# Side-chain substitutions in a minibinder against ribosomal protein uL10

The site on large ribosomal subunit protein uL10 from Katanobacteria posed a problem of mixed chemistry. Its largely helical surface placed aliphatic side chains, which favor shelter from water, beside acidic and basic ones, which need water or a polar partner. An 82-residue minibinder had to accommodate both. All structures and effects described here came from computation, and none from experiment.

Target sequence: MPTEKKQNIINDLKDKFRRAKAVFFVDYKGINASKISALRTEVRENDGEIEIAKNTLVNIAAGENISNKLTGPTAIIFAFSDPIAALKPAYKLFKEIQLPTFKIGILDGRLISDKEMLELATIPSCEILAAKLVGQLKSPIYRLHNALISNQNKLVLTLSAIASQKQ

Starting binder sequence: MERDYTAAERRRIERAVDDHAGNPELPARLRRFRAASERLVDHPSRASLTLFLLESRQILKDAAENGMTGDELIALAQRVFR

The two are predicted to dock like this:
């Protein structure tokens, strides 16, 4: 049975996993304390949180889908509003010093790879891309979506609503 | 709505679909794209939009790497989800 202290950590992590729109796991080995503190500040400025926890506790809190995917020291980046915005400070640091090492992420319930996390960090503002898709009714992506989904008008309304949002 | 194709265009599309229907990567990518599309419509949010955008870039990249046109990709999707 976990100790009271371990259980409190697990419960705190579970609450953050529940609230987060996305979660990113990185290896912070090799990053000095000054850069970790700066990264933490920048993540917080983007409505995120960075937390370091032992992999055994993280596996319990996050569930079976990330088992055996976390090796070595783990820092968790929680994104509470914009998934891309919270990830970008870590990507910026990666471009400067080739650290942190990206492990895996969870986005809208889907497990994403280190390669997908790197690609995600390069995506322009979701609002700008959504607006472009709305304006291009014959784009391959719009046509593909419409071929697969029976409620075609809802996509246009959804993209327009997101494109006009400020958060 | 589908546009009219010439007979030659239809044969080209059918050959491309036949060539790629057995490819495990493209049908699997299409399934992920469809799932992301459904999530965005049923549960609109910044997270579901972000995942949809990621899957959109990935399926277009894979189609381009396989020399597929948009029409051919759509036809493949219709075969896969028939």
């Amino acid at each position: 049975m976990p100790t009271e202290k371990k259980q409190n950590i697990i419960n705190d992590l579970k609450d953050k996993f529940r609230r987060a729109k996305a979660v990113f796991f990185v290896d912070y080995k090799g990053i000095n304390a000054s850069k970790i503190s700066a990264l933490r500040t920048e993540v917080r400025e983007n409505d995120g949180e960075i937390e370091i926890a032992k992999n055994t506790l993280v596996n319990i809190a996050a569930g079976e889908n990330i088992s055996n995917k976390l090796t070595g020291p783990t820092a968790i980046i929680f994104a509470f509003s914009d998934p891309i915005a919270a990830l970008k400070p870590a990507y910026k640091l990666f471009k400067e010093i080739q650290l942190p090492t990206f492990k895996i992420g969870i986005l809208d319930g889907r497990l994403i790879s280190d390669k997908e996390m790197l690609e995600l960090a390069t995506i322009p503002s979701c609002e700008i891309l959504a607006a472009k898709l709305v304006g291009q009714l014959k784009s391959p992506i719009y046509r593909l979506h419409n071929a697969l989904i029976s409620n075609q008008n809802k996509l246009v309304l959804t993209l327009s609503a997101i494109a006009s949002q400020k958060q | 709505m589908e546009r009219d194709y010439t007979a030659a265009e239809r044969r080209r599309i059918e050959r491309a679909v036949d060539d790629h229907a057995g490819n495990p990567e493209l049908p699997a990518r299409l399934r992920r794209f469809r799932a992301a599309s459904e999530r965005l419509v049923d549960h609109p949010s910044r997270a579901s939009l972000t995942l949809f955008l990621l899957e959109s870039r990935q399926i277009l990249k894979d189609a381009a790497e396989n020399g597929m046109t948009g029409d051919e990709l759509i036809a493949l999707a219709q075969r896969v989800f028939r």

Each design was built on, and compared with, the best one so far, called the baseline. Substituted residues belong to the binder, and the partners they touch belong to the target.

## Serine 37 to alanine, alanine 47 to leucine, arginine 57 to isoleucine

Ser37 hydrogen-bonded to target His145, Ala47 lay against Lys21, and Arg57 formed a salt bridge with Glu119 and a hydrogen bond with Thr122. Against the baseline, these substitutions likely lost on binding. No reliable placement of the binder emerged, so its contacts could not be read. Removing polar partners or crowding position 47 may have been responsible.

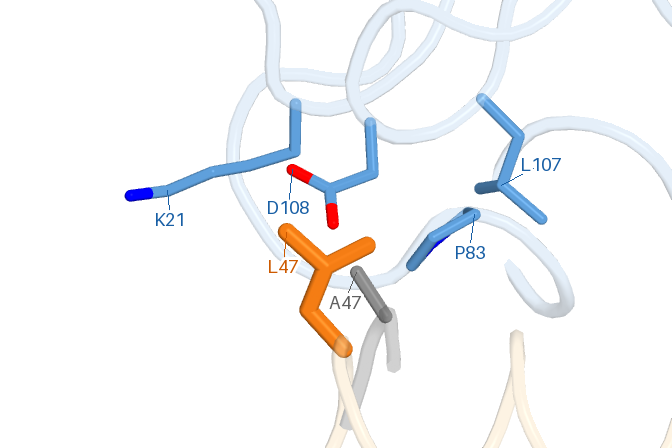
Alanine 47 to leucine near Lys21, Pro83, Leu107 and Asp108, with the old side chain gray, the new one orange and target residues blue. The close-ups each come from a single predicted structure, whose polar contacts are dashed; the description keeps to bonds found in a majority of the models.

## Arginine 32 to glutamate

Arg32 on helix 2 sat near the like charge of target Arg110. By the model's reckoning, the glutamate variant bound about as well as the baseline, which was retained. Glu32 formed a salt bridge with Arg110, but competition from water may have left that pairing worth little.

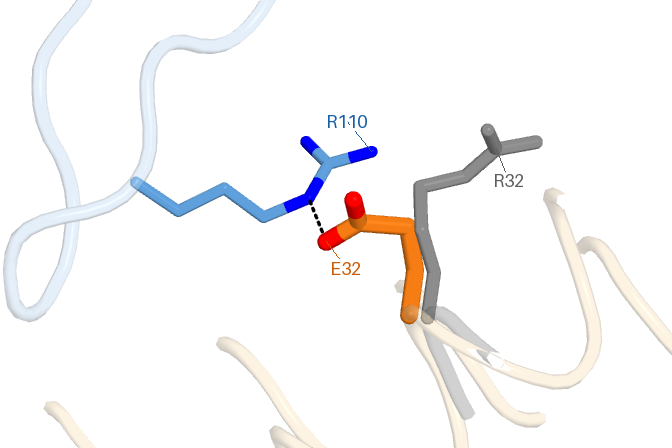
Arginine 32 to glutamate beside target Arg110.

## Leucine 53 to alanine, glycine 70 to aspartate

Leu53 on helix 3 packed against target Cys126 and Leu129, while Gly70 on helix 4 had no steady partner. With both substitutions, predicted affinity was gained, and this design became the baseline. Ala53 met Ile123 and Leu129, Asp70 reached Pro140, and binder Leu49 also gained Leu129. The smaller residue may have let helix 3 settle better, although neither change was tested alone.

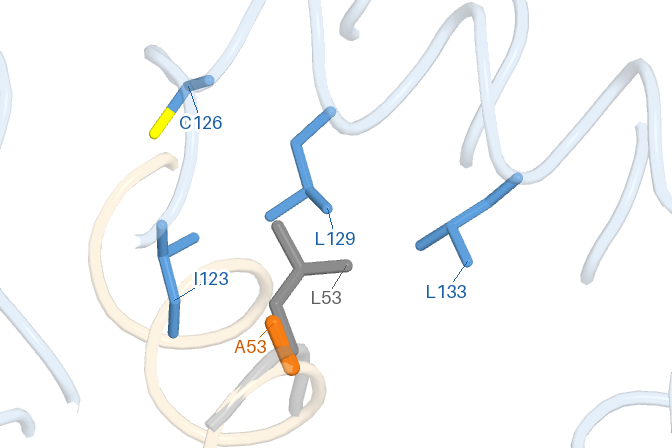
Leucine 53 to alanine among target Ile123, Cys126, Leu129 and Leu133.

## Serine 37 to valine, leucine 40 to arginine

On helix 2, Ser37 hydrogen-bonded to target His145, and Leu40 rested on Leu155 and Thr158. The variant looked like a worse binder than the baseline in the model. Val37 touched His145, Leu148 and Ile149 but could not hydrogen-bond, and Arg40 found no stable partner. Either loss could have outweighed the valine's added packing.

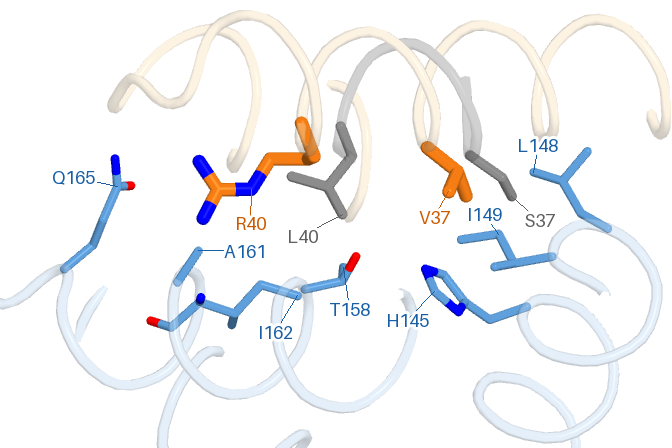
Serine 37 to valine and leucine 40 to arginine near target His145, Leu148, Ile149 and Thr158.

## Glutamine 58 to leucine

Gln58 on helix 3 hydrogen-bonded to and lay against target Glu116. The expectation was that leucine strengthened binding, and it was carried forward. Leu58 still touched Glu116, and binder Leu54 gained Ile112. Covering the glutamate's aliphatic stem and improving nearby packing apparently mattered more than the hydrogen bond.

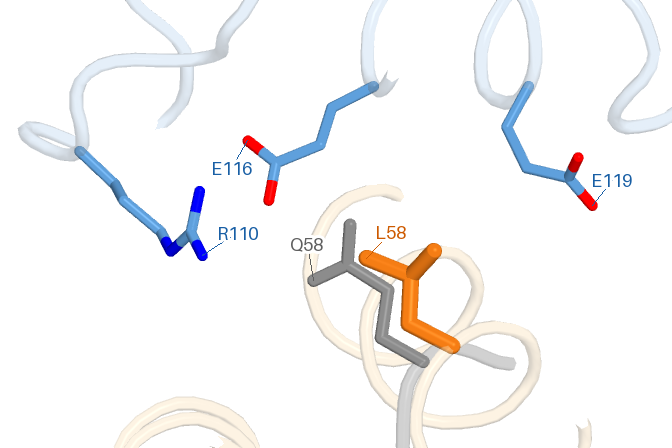
Glutamine 58 to leucine near target Arg110, Glu116 and Glu119.

## Leucine 60 to methionine

Leu60 on helix 3 covered target Pro140 and Ile141. The modeled complex suggested that methionine did not appreciably change binding, and the baseline stood. Met60 kept both partners, as might be expected of a similarly sized nonpolar side chain.

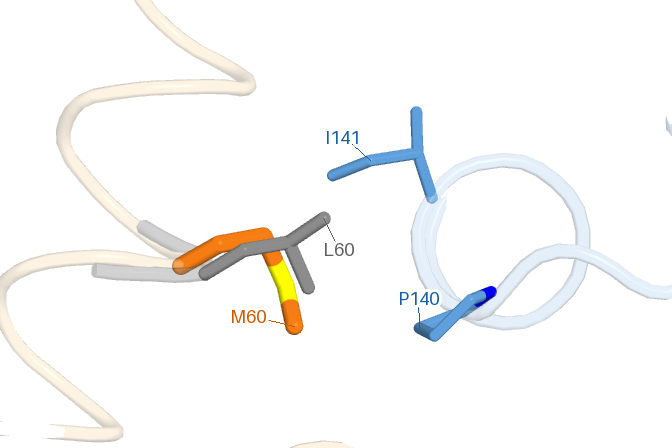
Leucine 60 to methionine against target Pro140 and Ile141.

## Arginine 46 to proline, alanine 77 to glycine, phenylalanine 81 to alanine

Arg46 formed salt bridges with target Asp82 and Glu127, hydrogen-bonded to Gln167 and touched Pro83 and Cys126. Ala77 and Phe81 on helix 4 both met Leu148. Against the baseline, this combination likely won on binding, and all three substitutions were kept.

Pro46 retained only the packing on Pro83 and Cys126, Gly77 grazed the target, and Ala81 still reached Leu148. Proline often suits the first turn of a helix and may have steadied helix 3. The contacts did not explain the gain, but the salt bridges appeared dispensable.

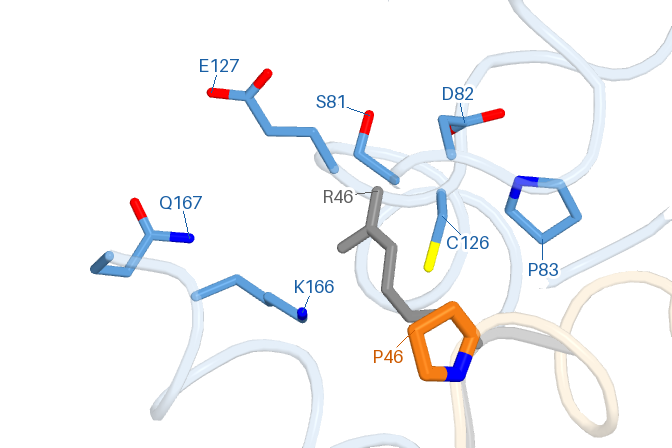
Arginine 46 to proline near target Asp82, Pro83, Cys126 and Glu127.

## Threonine 50 to isoleucine, leucine 51 to arginine

On helix 3, Thr50 touched target Pro83 and Leu107, and Leu51 lay across Leu107, Asp108 and Arg110. By the model's reckoning, the variant was a weaker binder than the baseline. Ile50 added Ile84, Leu120 and Cys126, while Arg51 paired with Asp108 but left Leu107 and sat near positive Arg110. Crowding at position 50 or repulsion at 51 could have offset the new contacts.

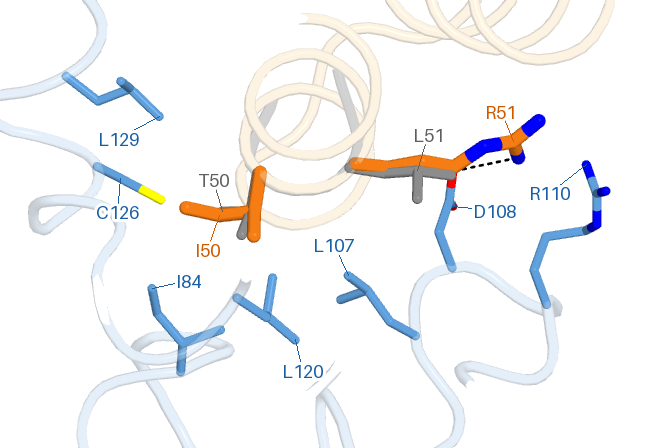
Threonine 50 to isoleucine and leucine 51 to arginine near target Ile84, Leu107, Asp108 and Arg110.

## Arginine 3 to leucine, leucine 51 to phenylalanine, leucine 60 to valine

Arg3, in a loop, lay near the like charge of target Arg143. Leu51 spanned Leu107, Asp108 and Arg110, and Leu60 covered Pro140 and Ile141. As a result of these substitutions, predicted affinity was lost. Leu3 had no steady contact, Phe51 gave up Asp108, and Val60 scarcely reached its partners. Poorer packing plausibly outweighed any relief of repulsion.

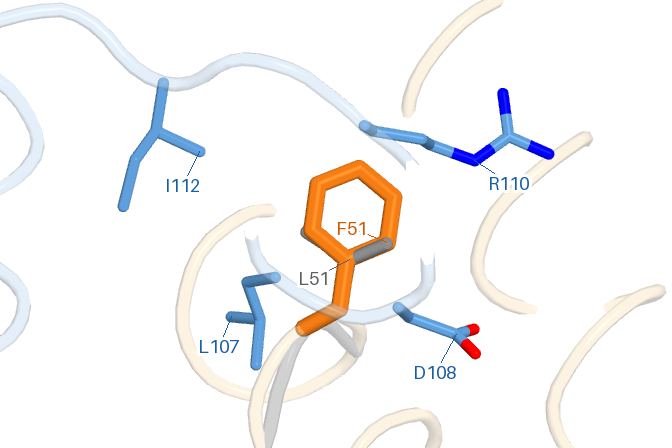
Leucine 51 to phenylalanine near target Leu107, Asp108, Arg110 and Ile112.

## Arginine 29 to histidine, leucine 40 to asparagine

On helix 2, Arg29 formed a salt bridge with target Glu116, and Leu40 touched Thr158. The variant looked, computationally, like a poorer binder than the baseline. Neither new residue held a contact. Asparagine, like arginine earlier, seemed too polar for position 40, although the lost salt bridge may also have counted.

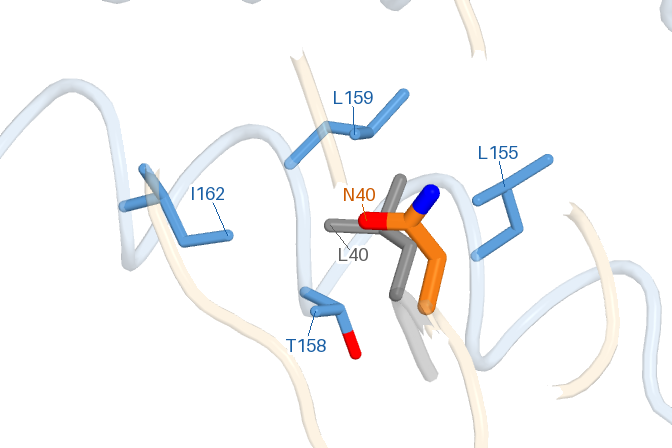
Leucine 40 to asparagine near target Leu155, Thr158, Leu159 and Ile162.

## Phenylalanine 52 to methionine, alanine 53 to serine, glycine 77 to alanine

Phe52 packed against target Leu133, Ile141 and Leu155, Ala53 met Ile123 and Leu129, and Gly77 skimmed Leu144, Ala147 and Leu148. The prediction was that these substitutions weakened binding. Met52 lost Leu133, Ser53 put a hydroxyl among aliphatic partners, and Ala77 regained Leu148. The first two changes seemed the likelier costs, though neither was isolated.

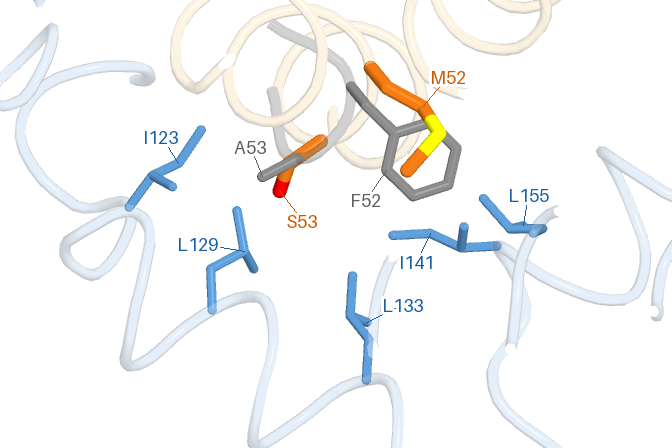
Phenylalanine 52 to methionine and alanine 53 to serine among target Ile123, Leu129, Leu133, Ile141 and Leu155.

## Serine 37 to glutamate, leucine 73 to aspartate, glutamine 78 to arginine

Ser37 hydrogen-bonded to target His145, while on helix 4 Leu73 touched Leu144 and Gln78 touched Ala147. The modeled complex suggested much looser binding than for the baseline. The binder shifted, Glu37 and Arg78 lacked steady partners, and Asp73 lay against Ile141. Binder Phe33 lost Ile141, Leu144 and Leu148. Carboxylates were probably costly to bury on this hydrophobic face.

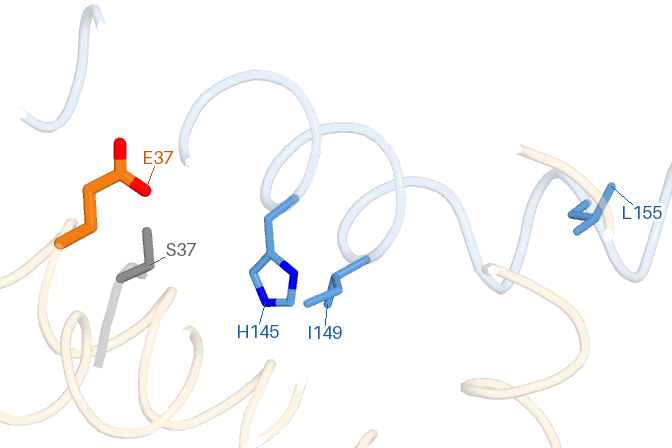
Serine 37 to glutamate near target His145, Ile149 and Leu155.

## Threonine 50 to alanine, glutamine 78 to arginine

Thr50 touched target Pro83 and Leu107, and Gln78 rested on Ala147. Against the baseline, the pair likely won on binding, and both were carried forward. Ala50 added Ile84, Arg78 kept Ala147, and binder Ala47 and Leu49 gained Lys21 and Cys126, respectively. A small residue may have seated helix 3 better, though the arginine could have contributed. Arg78 was thus unlikely to explain the preceding design's predicted loss by itself.

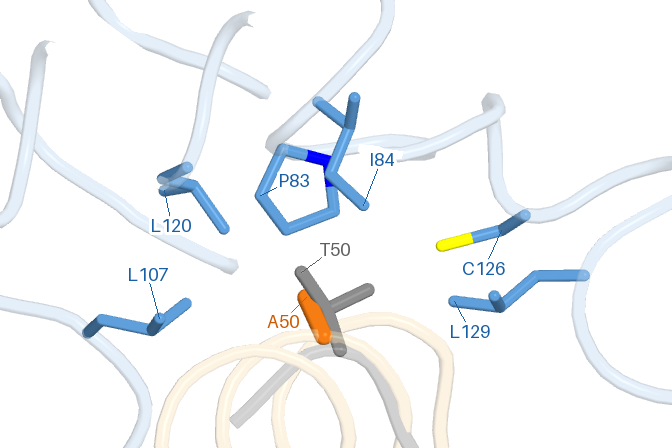
Threonine 50 to alanine near target Pro83, Ile84 and Leu107.

## Isoleucine 59 to phenylalanine

Ile59 on helix 3 packed against target Leu144. By the model's reckoning, the phenylalanine variant bound more weakly than the baseline. Phe59 kept Leu144, but binder Leu73, Arg78 and Val80 lost Leu144, Ala147 and Leu148, respectively. The ring may have pushed helix 4 off the target.

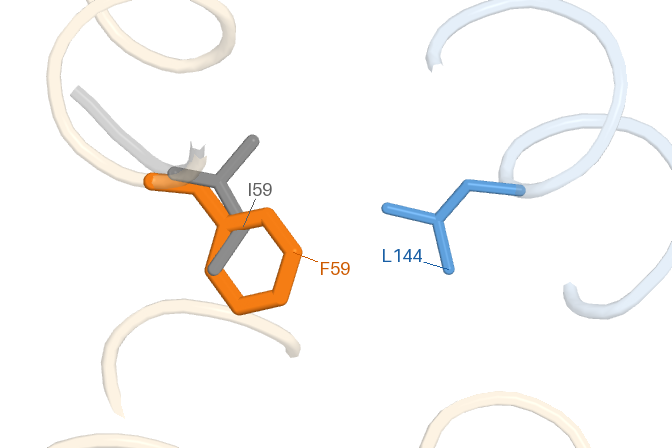
Isoleucine 59 to phenylalanine beside target Leu144.

## Arginine 39 to leucine, leucine 54 to lysine, arginine 57 to lysine

Arg39 paired with target Asp108, and Leu54 nestled among Ile112, Glu116, Glu119 and Leu120. Arg57 engaged Glu119, Thr122 and Ile123. With these substitutions, a great deal of predicted affinity was lost, and no dependable binding arrangement was found. Burying a charge at position 54 was a plausible cause, as was the loss of either arginine.

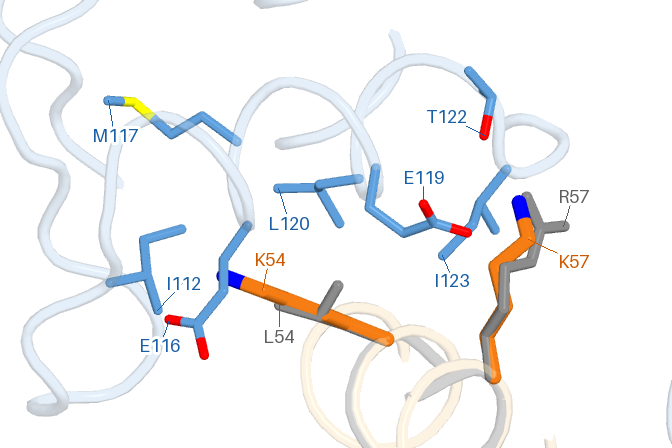
Leucine 54 to lysine and arginine 57 to lysine, overlaid on the earlier design's pose, near target Ile112, Glu116, Glu119, Leu120 and Thr122.

## Glutamate 2 to aspartate, aspartate 18 to glutamate, aspartate 42 to asparagine

None of these residues held a steady target contact. In the model, the variant looked like neither a better nor a worse binder, so the baseline remained. Only Asn42 brushed the target, at Lys154, consistent with conservative changes outside the main interface mattering little.

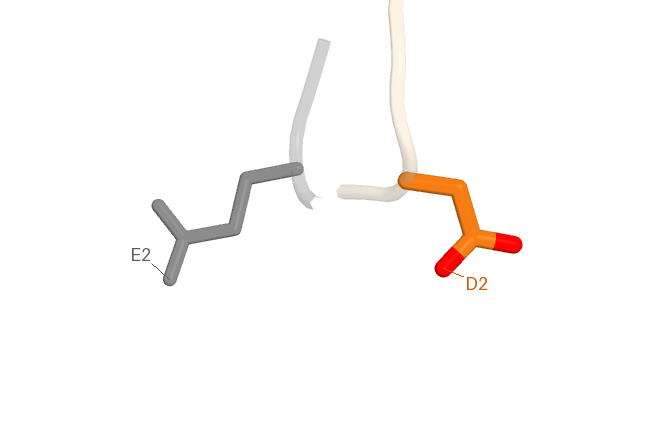
Glutamate 2 to aspartate, with the old binder overlaid on the new pose and no target residue near enough to draw.

## Alanine 35 to glutamine, leucine 54 to threonine

Ala35 on helix 2 grazed target Arg110, and Leu54 contacted Ile112, Glu116, Glu119 and Leu120. The expectation was that these substitutions greatly weakened binding. Gln35 hydrogen-bonded to Arg110, but Thr54 lost Ile112 and Leu120, and binder Ala50 lost Pro83 and Leu107. Together with the lysine design, this suggested that position 54 needed a sizeable nonpolar side chain.

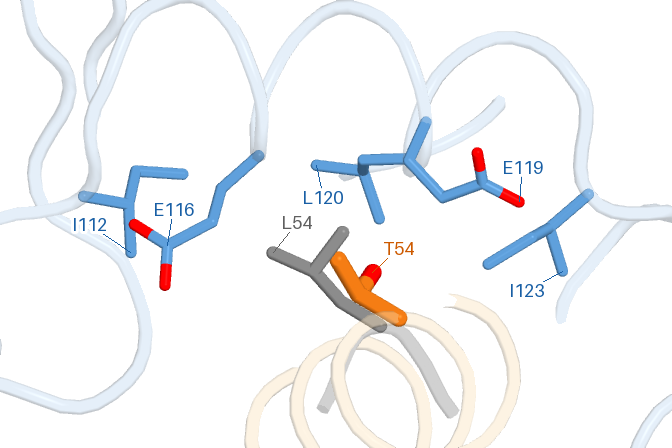
Leucine 54 to threonine among target Ile112, Glu116, Glu119, Leu120 and Ile123.

## The final design and what the target favored

The best design was the one that introduced threonine 50 to alanine with glutamine 78 to arginine. It also carried Pro46, Ala53, Leu58, Asp70, Gly77 and Ala81. Its interface was modeled confidently, and its predicted binding far exceeded that of the starting binder.

Final binder sequence: MERDYTAAERRRIERAVDDHAGNPELPARLRRFRAASERLVDHPSPASLALFALESRLILKDAAENGMTDDELIALGRRVAR

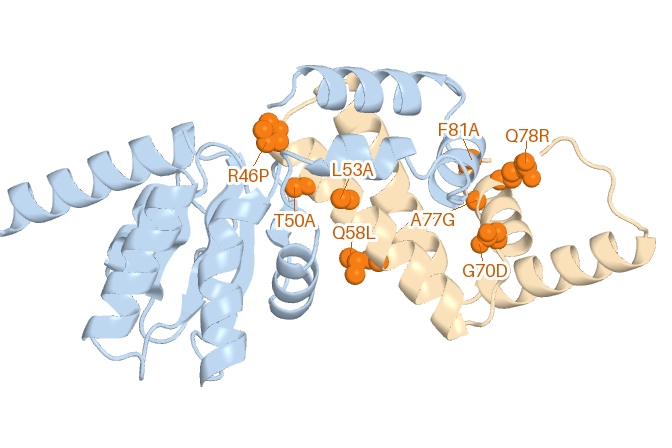
The final complex, with the target pale blue, the binder pale orange and side chains differing from the start as orange spheres.

The predictions favored a closely fitted nonpolar core. On helix 3, this meant leucine at 54 against target Ile112 and Leu120, leucine at 51 and 58, phenylalanine at 52, and alanine at 50 and 53. Binder Phe33, Ile59, Leu73 and leucine or methionine at 60 covered the target helix running from Pro140 to Leu148, while Leu40 met Thr158 and Leu159.

Among polar contacts, the favored designs retained binder Ser37 with target His145, Arg57 with Glu119 and Thr122, and Arg39 with Asp108. The predictions disfavored extra bulk at 59 and, in combined substitutions, polar or charged replacements at 40, 54 and 73. An added salt bridge or hydrogen bond did not reliably improve predicted binding, least of all when packing was lost alongside it.